# Mutations in a minibinder designed against RsfS

The target was the ribosomal silencing factor RsfS from Methylohalomonas lacus. The site examined combined strands, neighbouring helices and loops, with both hydrophobic and acidic side chains.

Target sequence: MTHNEMLTSTIVTALDDMKAIDVQVLDVSEITSFTDTMIIASGRSDVQVKALANGVVAAVKEQGIQPIGVEGVPSEWILVDLGDAVAHIMHPTARAYYQLEKLWSGDLSMPEDSIQESARH

Starting 70-residue binder: SVEEKREEFRQAVFKALNEAESIEEVMRVLMKGWREARKKGFVDLMKAFYEEANKVVEKMKEEAERRRAQ

Modelled complex:
Amino acid sequence: MTHNEMLTSTIVTALDDMKAIDVQVLDVSEITSFTDTMIIASGRSDVQVKALANGVVAAVKEQGIQPIGVEGVPSEWILVDLGDAVAHIMHPTARAYYQLEKLWSGDLSMPEDSIQESARH
Amino acid sequence: SVEEKREEFRQAVFKALNEAESIEEVMRVLMKGWREARKKGFVDLMKAFYEEANKVVEKMKEEAERRRAQ
């Protein structure tokens, strides 16, 4: 199990244990060098969003990982920068508005092979 | 001051995002902005940069749909 897989597992386990909604893991290592993984999850209220973010922070600290930063407390969207991963804990309304999943999943770019195949002829 | 440096940094990233000509460029500018925010201790700007990037991307998608419909 790689360091990144251990970090991701720690985050996801903490979120699942605290009953986060719609936990999604996105590998962004081929998109950016800033981080390897984006984890996106929801809480039903600003209070639960804060609790989930605090739970993630506590869980990673238990594994010897110090968060680089936490932004957005109190709010409907808290960003937890863990270096090799970034966690986004969001109220479902904010999640639907910002569409982080589409931005980080590669929906934003057309496959290069598709474009080049068209142009080659 | 710190506030002035923060605002200058914010404006530079917003400008670069709005000058981007592709979604891939928006992503690169966003990630550079996030890296710099991390270094400078302005983590609160990360959300603002993403919000602006999302607006730019949405404009690009709307323009593409308009061209496709014509």

All structures and binding outcomes were computational estimates, and none was measured. Each mutant was made from, and compared with, the best design so far, termed the template. Mutations always refer to the binder.

## 1. W34F and M46F

Trp34 in helix 2 and Met46 in helix 3 had no assignable contacts, since the starting design could not be docked reliably. Predicted affinity decreased when both became phenylalanine. The mutant also lacked a dependable pose, leaving no structural explanation.

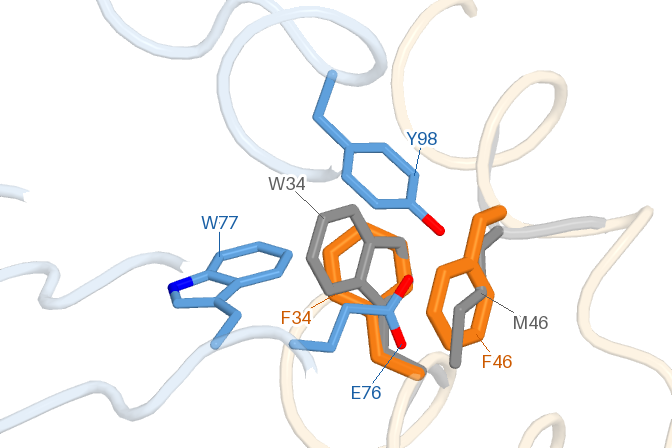
W34F and M46F near target Glu76, Trp77 and Tyr98, with old side chains gray (overlaid on the new pose), new ones orange and target residues blue. In every panel, a dashed line is a polar contact in that particular model; a bond that most other predictions lack is treated as absent in the text.

## 2. R38L and K47M

Arg38 (helix 2) and Lys47 (helix 3), also without defined partners, were exchanged for hydrophobic residues. The pair was predicted to be damaging. Docking remained uncertain, and the starting design stayed the template.

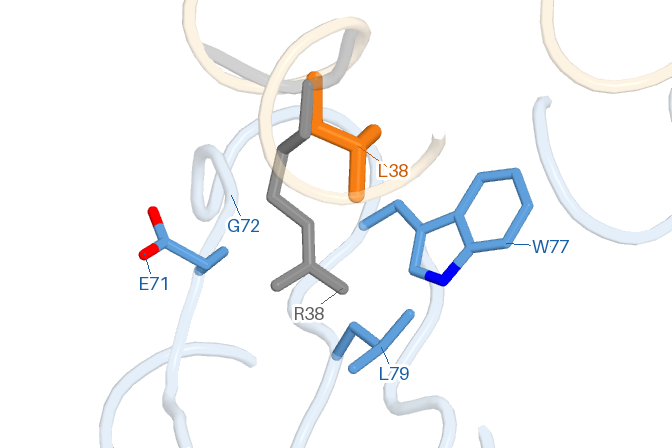
R38L near target Glu71, Gly72, Trp77 and Leu79, with the old binder overlaid on the new pose.

## 3. K32A and N54F

Lys32 (helix 2) and Asn54 (helix 3) were replaced in the still unplaced binder. Predicted affinity increased, and the mutant became the template. A defined pose emerged, with Phe54 against target Tyr97 and Tyr98 and Ala32 making no persistent contact. Aromatic packing plausibly anchored helix 3, although the mutations were not tested separately.

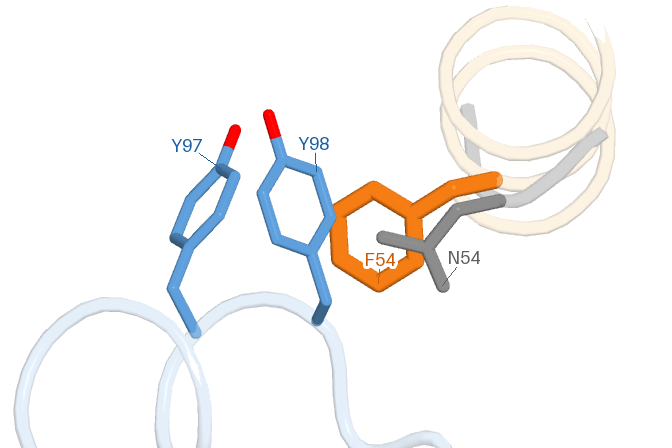
N54F beside target Tyr97 and Tyr98.

## 4. K47I and K61Y

In helix 3, Lys47 lay against target Glu71, Trp77 and Leu79 and hydrogen-bonded to the first two, while Lys61 grazed target Gln99. These mutations were predicted to be advantageous and were carried forward. Ile47 retained the packing on Trp77 and Leu79, Tyr61 reached target Met110 and Pro111, and binder Val43 met Glu71. Both new side chains probably suited their nonpolar surroundings better than lysine.

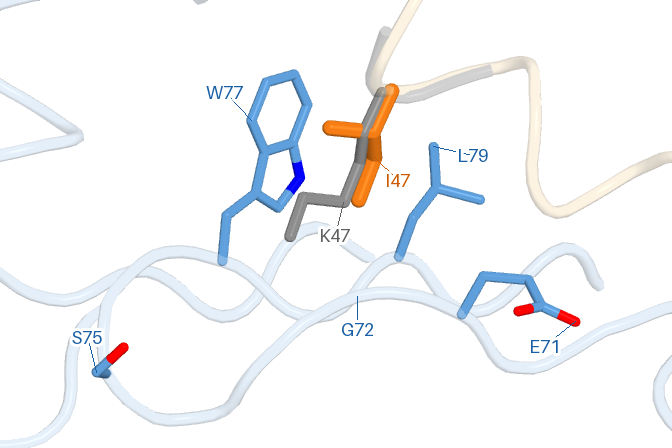
K47I with target Glu71, Gly72, Trp77 and Leu79.

## 5. M31E and E51W

Met31 (helix 2) rested on target Thr32 and Trp104, and Glu51 (helix 3) on target Tyr98, near the similarly charged Glu76. Predicted affinity decreased sharply. Glu31 hydrogen-bonded to target Ser33 but left Trp104, Trp51 stayed on Tyr98, and binder Trp34 lost target Leu79 and His88. The new polar contacts apparently did not repay the lost hydrophobic packing.

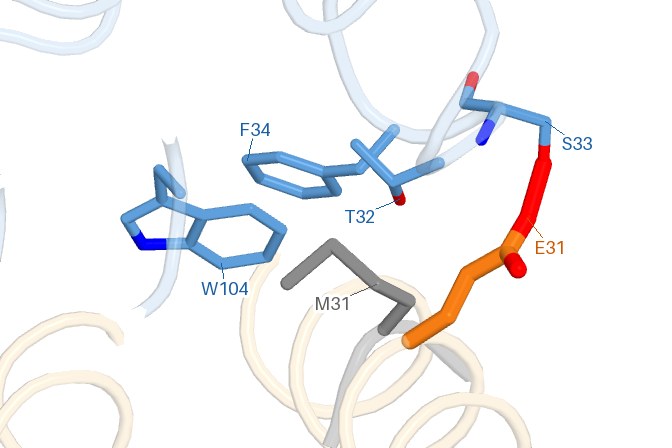
M31E with target Thr32, Ser33, Phe34 and Trp104.

## 6. R38L and D44V

Arg38 formed a salt bridge with target Asp81, hydrogen-bonded to the backbone of target Phe34 and Gly83, and packed against Phe34 and Ile68. Asp44, in the loop before helix 3, touched target Glu71. The substitutions were predicted to be highly damaging, and no reliable pose remained. Leucine could supply neither the charge nor the hydrogen bonds of arginine, a likely contributor.

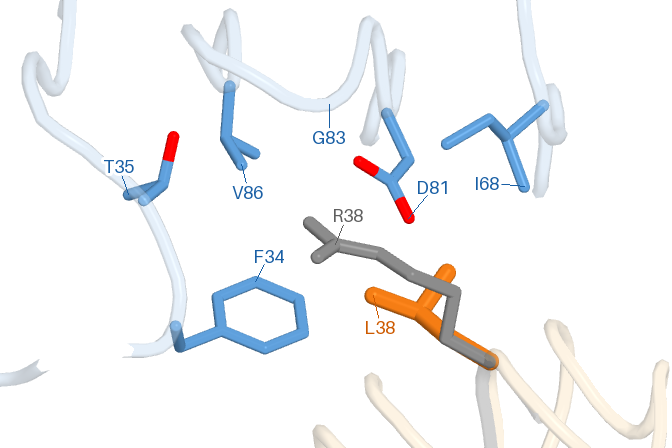
R38L overlaid on the template pose, with target Phe34, Ile68, Asp81 and Gly83.

## 7. W34F and I47L

Binder Trp34 sat among target Phe34, Leu79, His88 and Trp104, while Ile47 covered target Trp77 and Leu79. A large decrease in predicted affinity followed, and the binder could no longer be placed. Although both changes were conservative, the smaller ring may have underfilled its pocket, or leucine may have fitted less well.

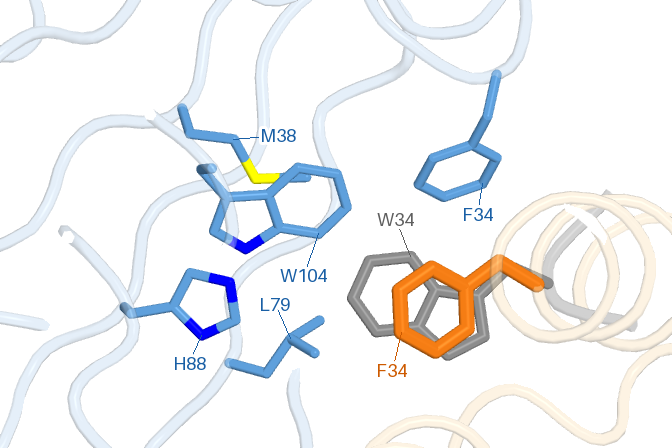
W34F with target Phe34, Leu79, His88 and Trp104.

## 8. L30A and Y61F

Leu30 (helix 2) had no consistent target partner, and Tyr61 lay on target Met110 and Pro111. This mutant was predicted to be severely damaging and had no dependable pose. The contacts did not explain why, though shortening Leu30 might have weakened the binder's own core.

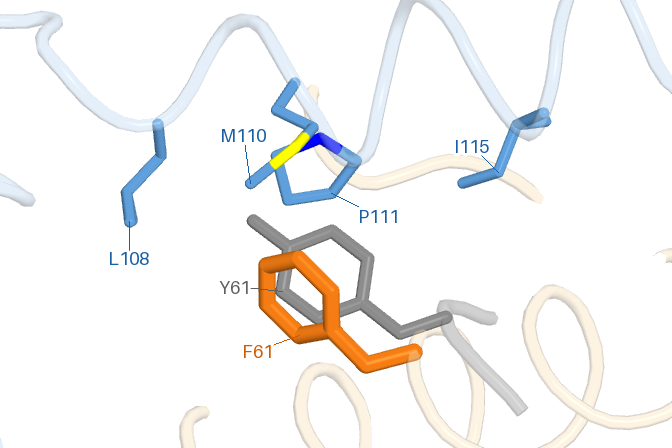
Y61F with target Leu108, Met110, Pro111 and Ile115.

## 9. R28D and V43A

Arg28 (helix 2) made no lasting target contact, whereas Val43, in the loop, packed against target Gly69 and Glu71. Predicted affinity increased substantially, making this the template. Asp28 remained out of contact and Ala43 only brushed Glu71, but the backbones of binder Asp44, Leu45 and Met46 now hydrogen-bonded to that glutamate. The smaller residue may have let Glu71 cap the start of helix 3, where free backbone NH groups favor an acidic partner. A contribution from Asp28 could not be excluded.

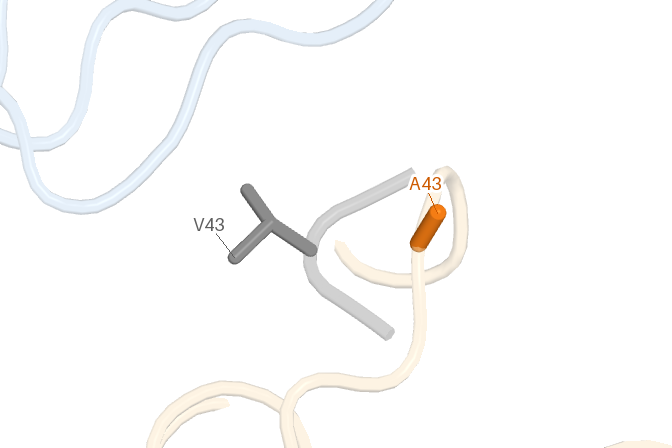
V43A with the old binder overlaid on the new pose, and no target residue near enough to draw.

## 10. M31F and E51F

Met31 contacted target Thr32 and Trp104, and Glu51 now hydrogen-bonded to target Tyr98. Phenylalanine at both positions was predicted to be strongly damaging. Phe31 added contacts with target Phe34 and Met38, and Phe51 with Val73 and Trp77, but the Tyr98 hydrogen bond and those from binder residues 44–46 to Glu71 disappeared. The extra bulk probably disturbed the seating of the helices.

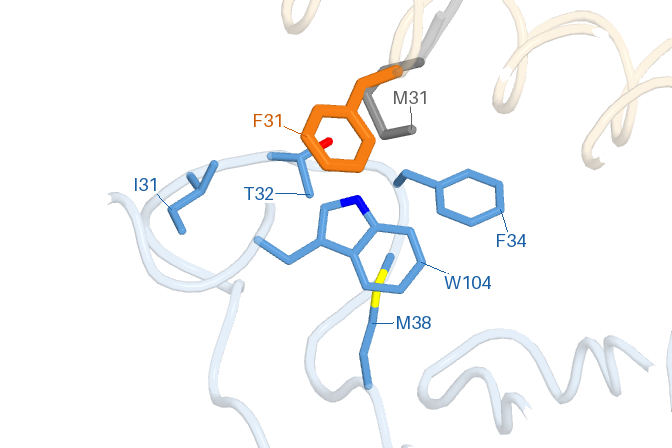
M31F with target Thr32, Phe34, Met38 and Trp104.

## 11. F54H and E58Y

Phe54 packed on target Tyr97 and Tyr98, and Glu58, one turn further along, hydrogen-bonded to Tyr97. Predicted affinity decreased markedly. His54 kept both partners and bonded to the Tyr97 backbone, while Tyr58 moved to target Ile115. Binder Arg38 and Leu45 lost hydrogen bonds to target Gly83 and Glu71, respectively. A more polar ring at 54 or the missing glutamate could have been responsible.

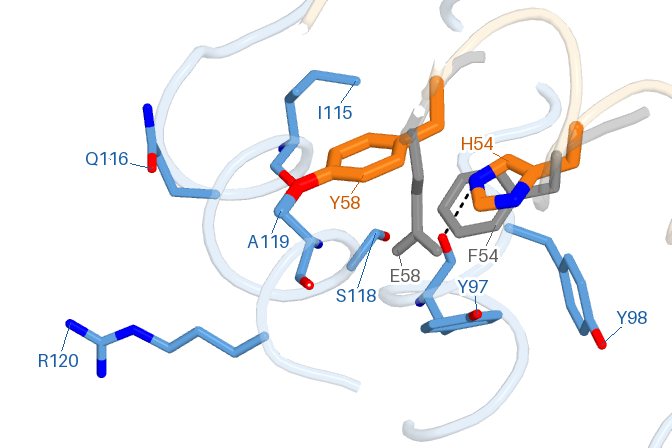
F54H and E58Y with target Tyr97, Tyr98 and Ile115.

## 12. A43L and Y50P

Ala43 scarcely reached target Glu71. Tyr50 (helix 3) nestled among target Trp77, Tyr98, Leu100 and Leu103 and hydrogen-bonded to the Tyr98 backbone. The combination was predicted to be very damaging, and docking became unreliable. Proline removed a central ring and probably distorted the helix, while leucine may have crowded Glu71.

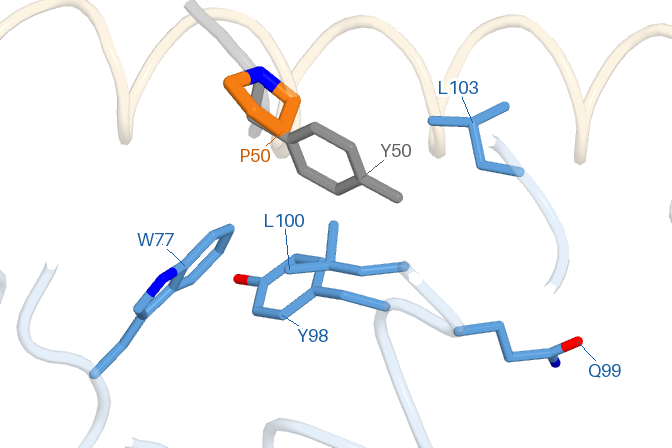
Y50P with target Trp77, Tyr98, Leu100 and Leu103.

## 13. M46F and F54M

Met46 lay against target Phe34 and Leu79, with its backbone bonded to Glu71, and Phe54 rested on target Tyr97 and Tyr98. Swapping the residue types greatly decreased predicted affinity and left no credible pose. Hydrophobicity alone seemed insufficient: position 46 may have needed a flexible chain, or position 54 a flat ring.

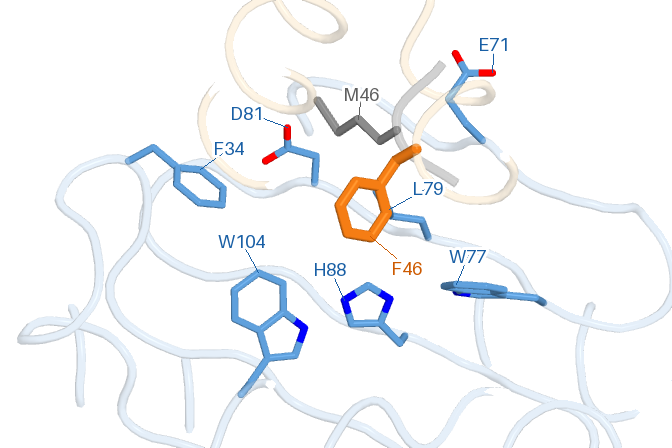
M46F with target Phe34, Glu71, Leu79 and Trp104.

## 14. M46K and I47N

Met46 and Ile47 together covered target Phe34, Trp77 and Leu79, and both backbones bonded to Glu71. The polar replacements were predicted to be heavily damaging. The binder shifted, with Lys46 hydrogen-bonding to the Trp77 backbone and Asn47 to target Tyr98, while binder Trp34 and Arg38 lost interactions with Phe34. Polar groups were probably poorly suited to this hydrophobic patch.

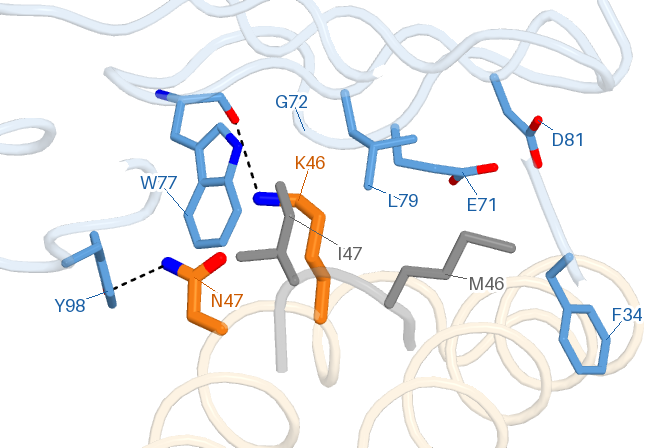
M46K and I47N with target Phe34, Glu71, Trp77, Leu79 and Tyr98.

## 15. I47L and A64D

Ile47 packed against target Glu71, Trp77 and Leu79, whereas Ala64, late in helix 3, had no regular partner. Predicted affinity decreased steeply. Leu47 kept that packing and added target Gly72, and Asp64 made no stable contact, but binder residues 44–47 lost their backbone bonds to Glu71. Different branching may have displaced the helix end, although aspartate could also have weakened the helix.

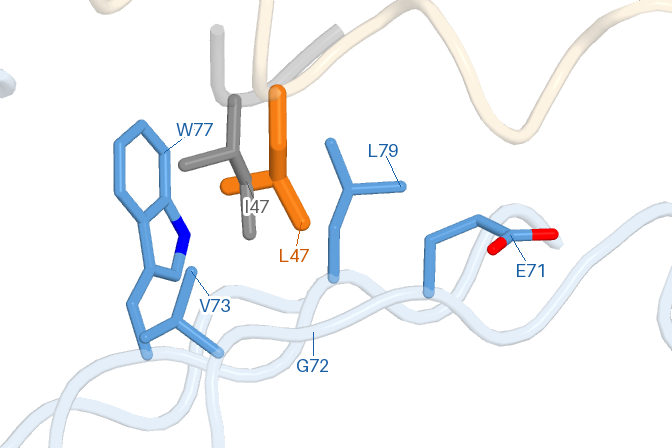
I47L with target Glu71, Gly72, Trp77 and Leu79.

## 16. M31S and R38K

Met31 touched target Thr32 and Trp104, while Arg38 linked target Asp81 with the backbone of Phe34 and Gly83. This pair was predicted to be very damaging. Ser31 hydrogen-bonded to Thr32 but no longer reached Trp104. Lys38 preserved the salt bridge without the backbone bonds, and binder Leu45 and Met46 lost their bonds to Glu71. Positive charge alone may not have replaced arginine's several donors.

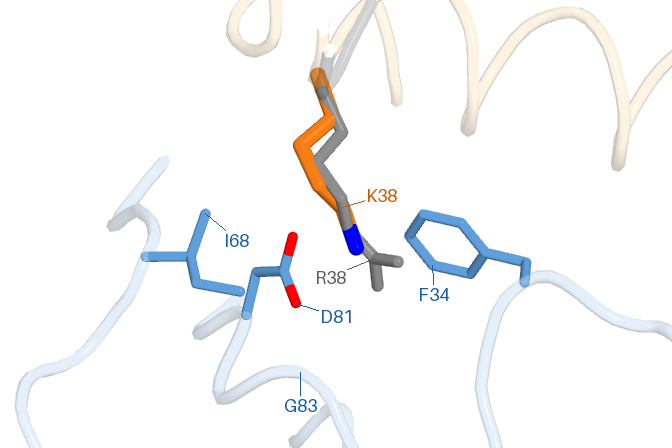
R38K with target Phe34, Ile68, Asp81 and Gly83.

## 17. R35L and F54N

Arg35 (helix 2) hydrogen-bonded to target Ser33, and Phe54 lay on target Tyr97 and Tyr98. Predicted affinity decreased drastically, and no dependable pose was found. Asn54 had also been present in the unplaced starting design, which supported an anchoring role for phenylalanine, although the Ser33 bond was removed simultaneously.

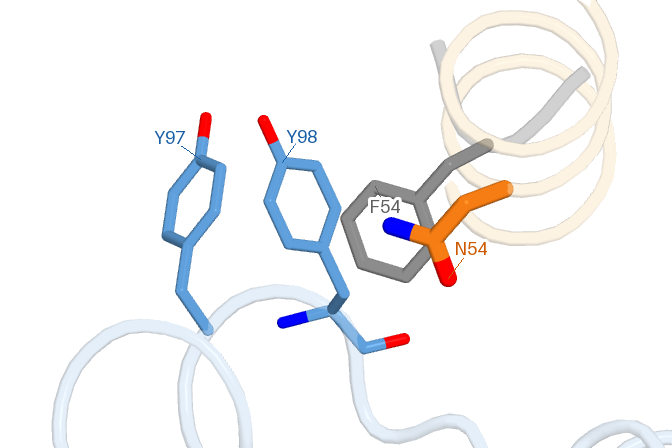
F54N beside target Tyr97 and Tyr98.

## Final design and target preferences

Mutant 9 was the best overall, carrying R28D, K32A, V43A, K47I, N54F and K61Y. Its interface was confidently modelled, and its predicted affinity far exceeded that of the starting design.

Final sequence: SVEEKREEFRQAVFKALNEAESIEEVMDVLMAGWREARKKGFADLMIAFYEEAFKVVEKMYEEAERRRAQ

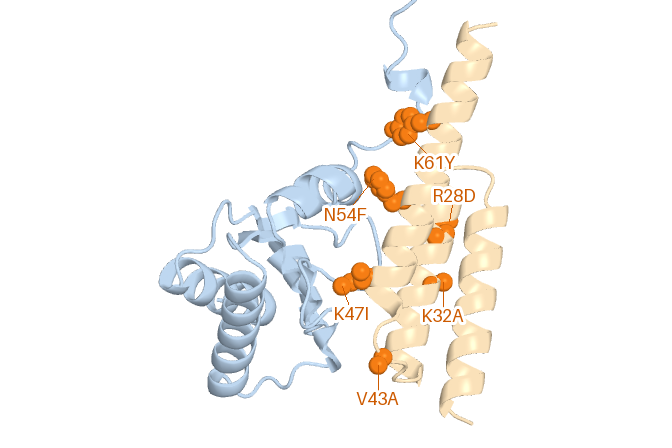
The final complex, with the target pale blue, the binder pale orange and side chains differing from the start as orange spheres.

Because mutations came in pairs, preferences at single positions remained inferences. On helix 2, the predictions favored Met31 and the large ring of Trp34 against target Trp104, with Arg38 engaging target Asp81 and nearby backbone. On helix 3, they favored flexible Met46 and β-branched Ile47 over target Leu79, and aromatic Tyr50 and Phe54 around target Tyr98. Binder Arg35, Glu51 and Glu58 added hydrogen bonds, and Tyr61 extended the packing to target Pro111. A small residue at 43 accompanied the backbone bonds from binder residues 44–47 to target Glu71, several of which were lost in many poorer mutants.

The predictions argued against polar residues at 31, 46 and 47, aromatic bulk at 31, 46 and 51, proline at 50, and replacing Trp34, Arg38 or Phe54. Even conservative changes were disfavored here, and added contacts did not compensate when the Glu71 hydrogen bonds were lost.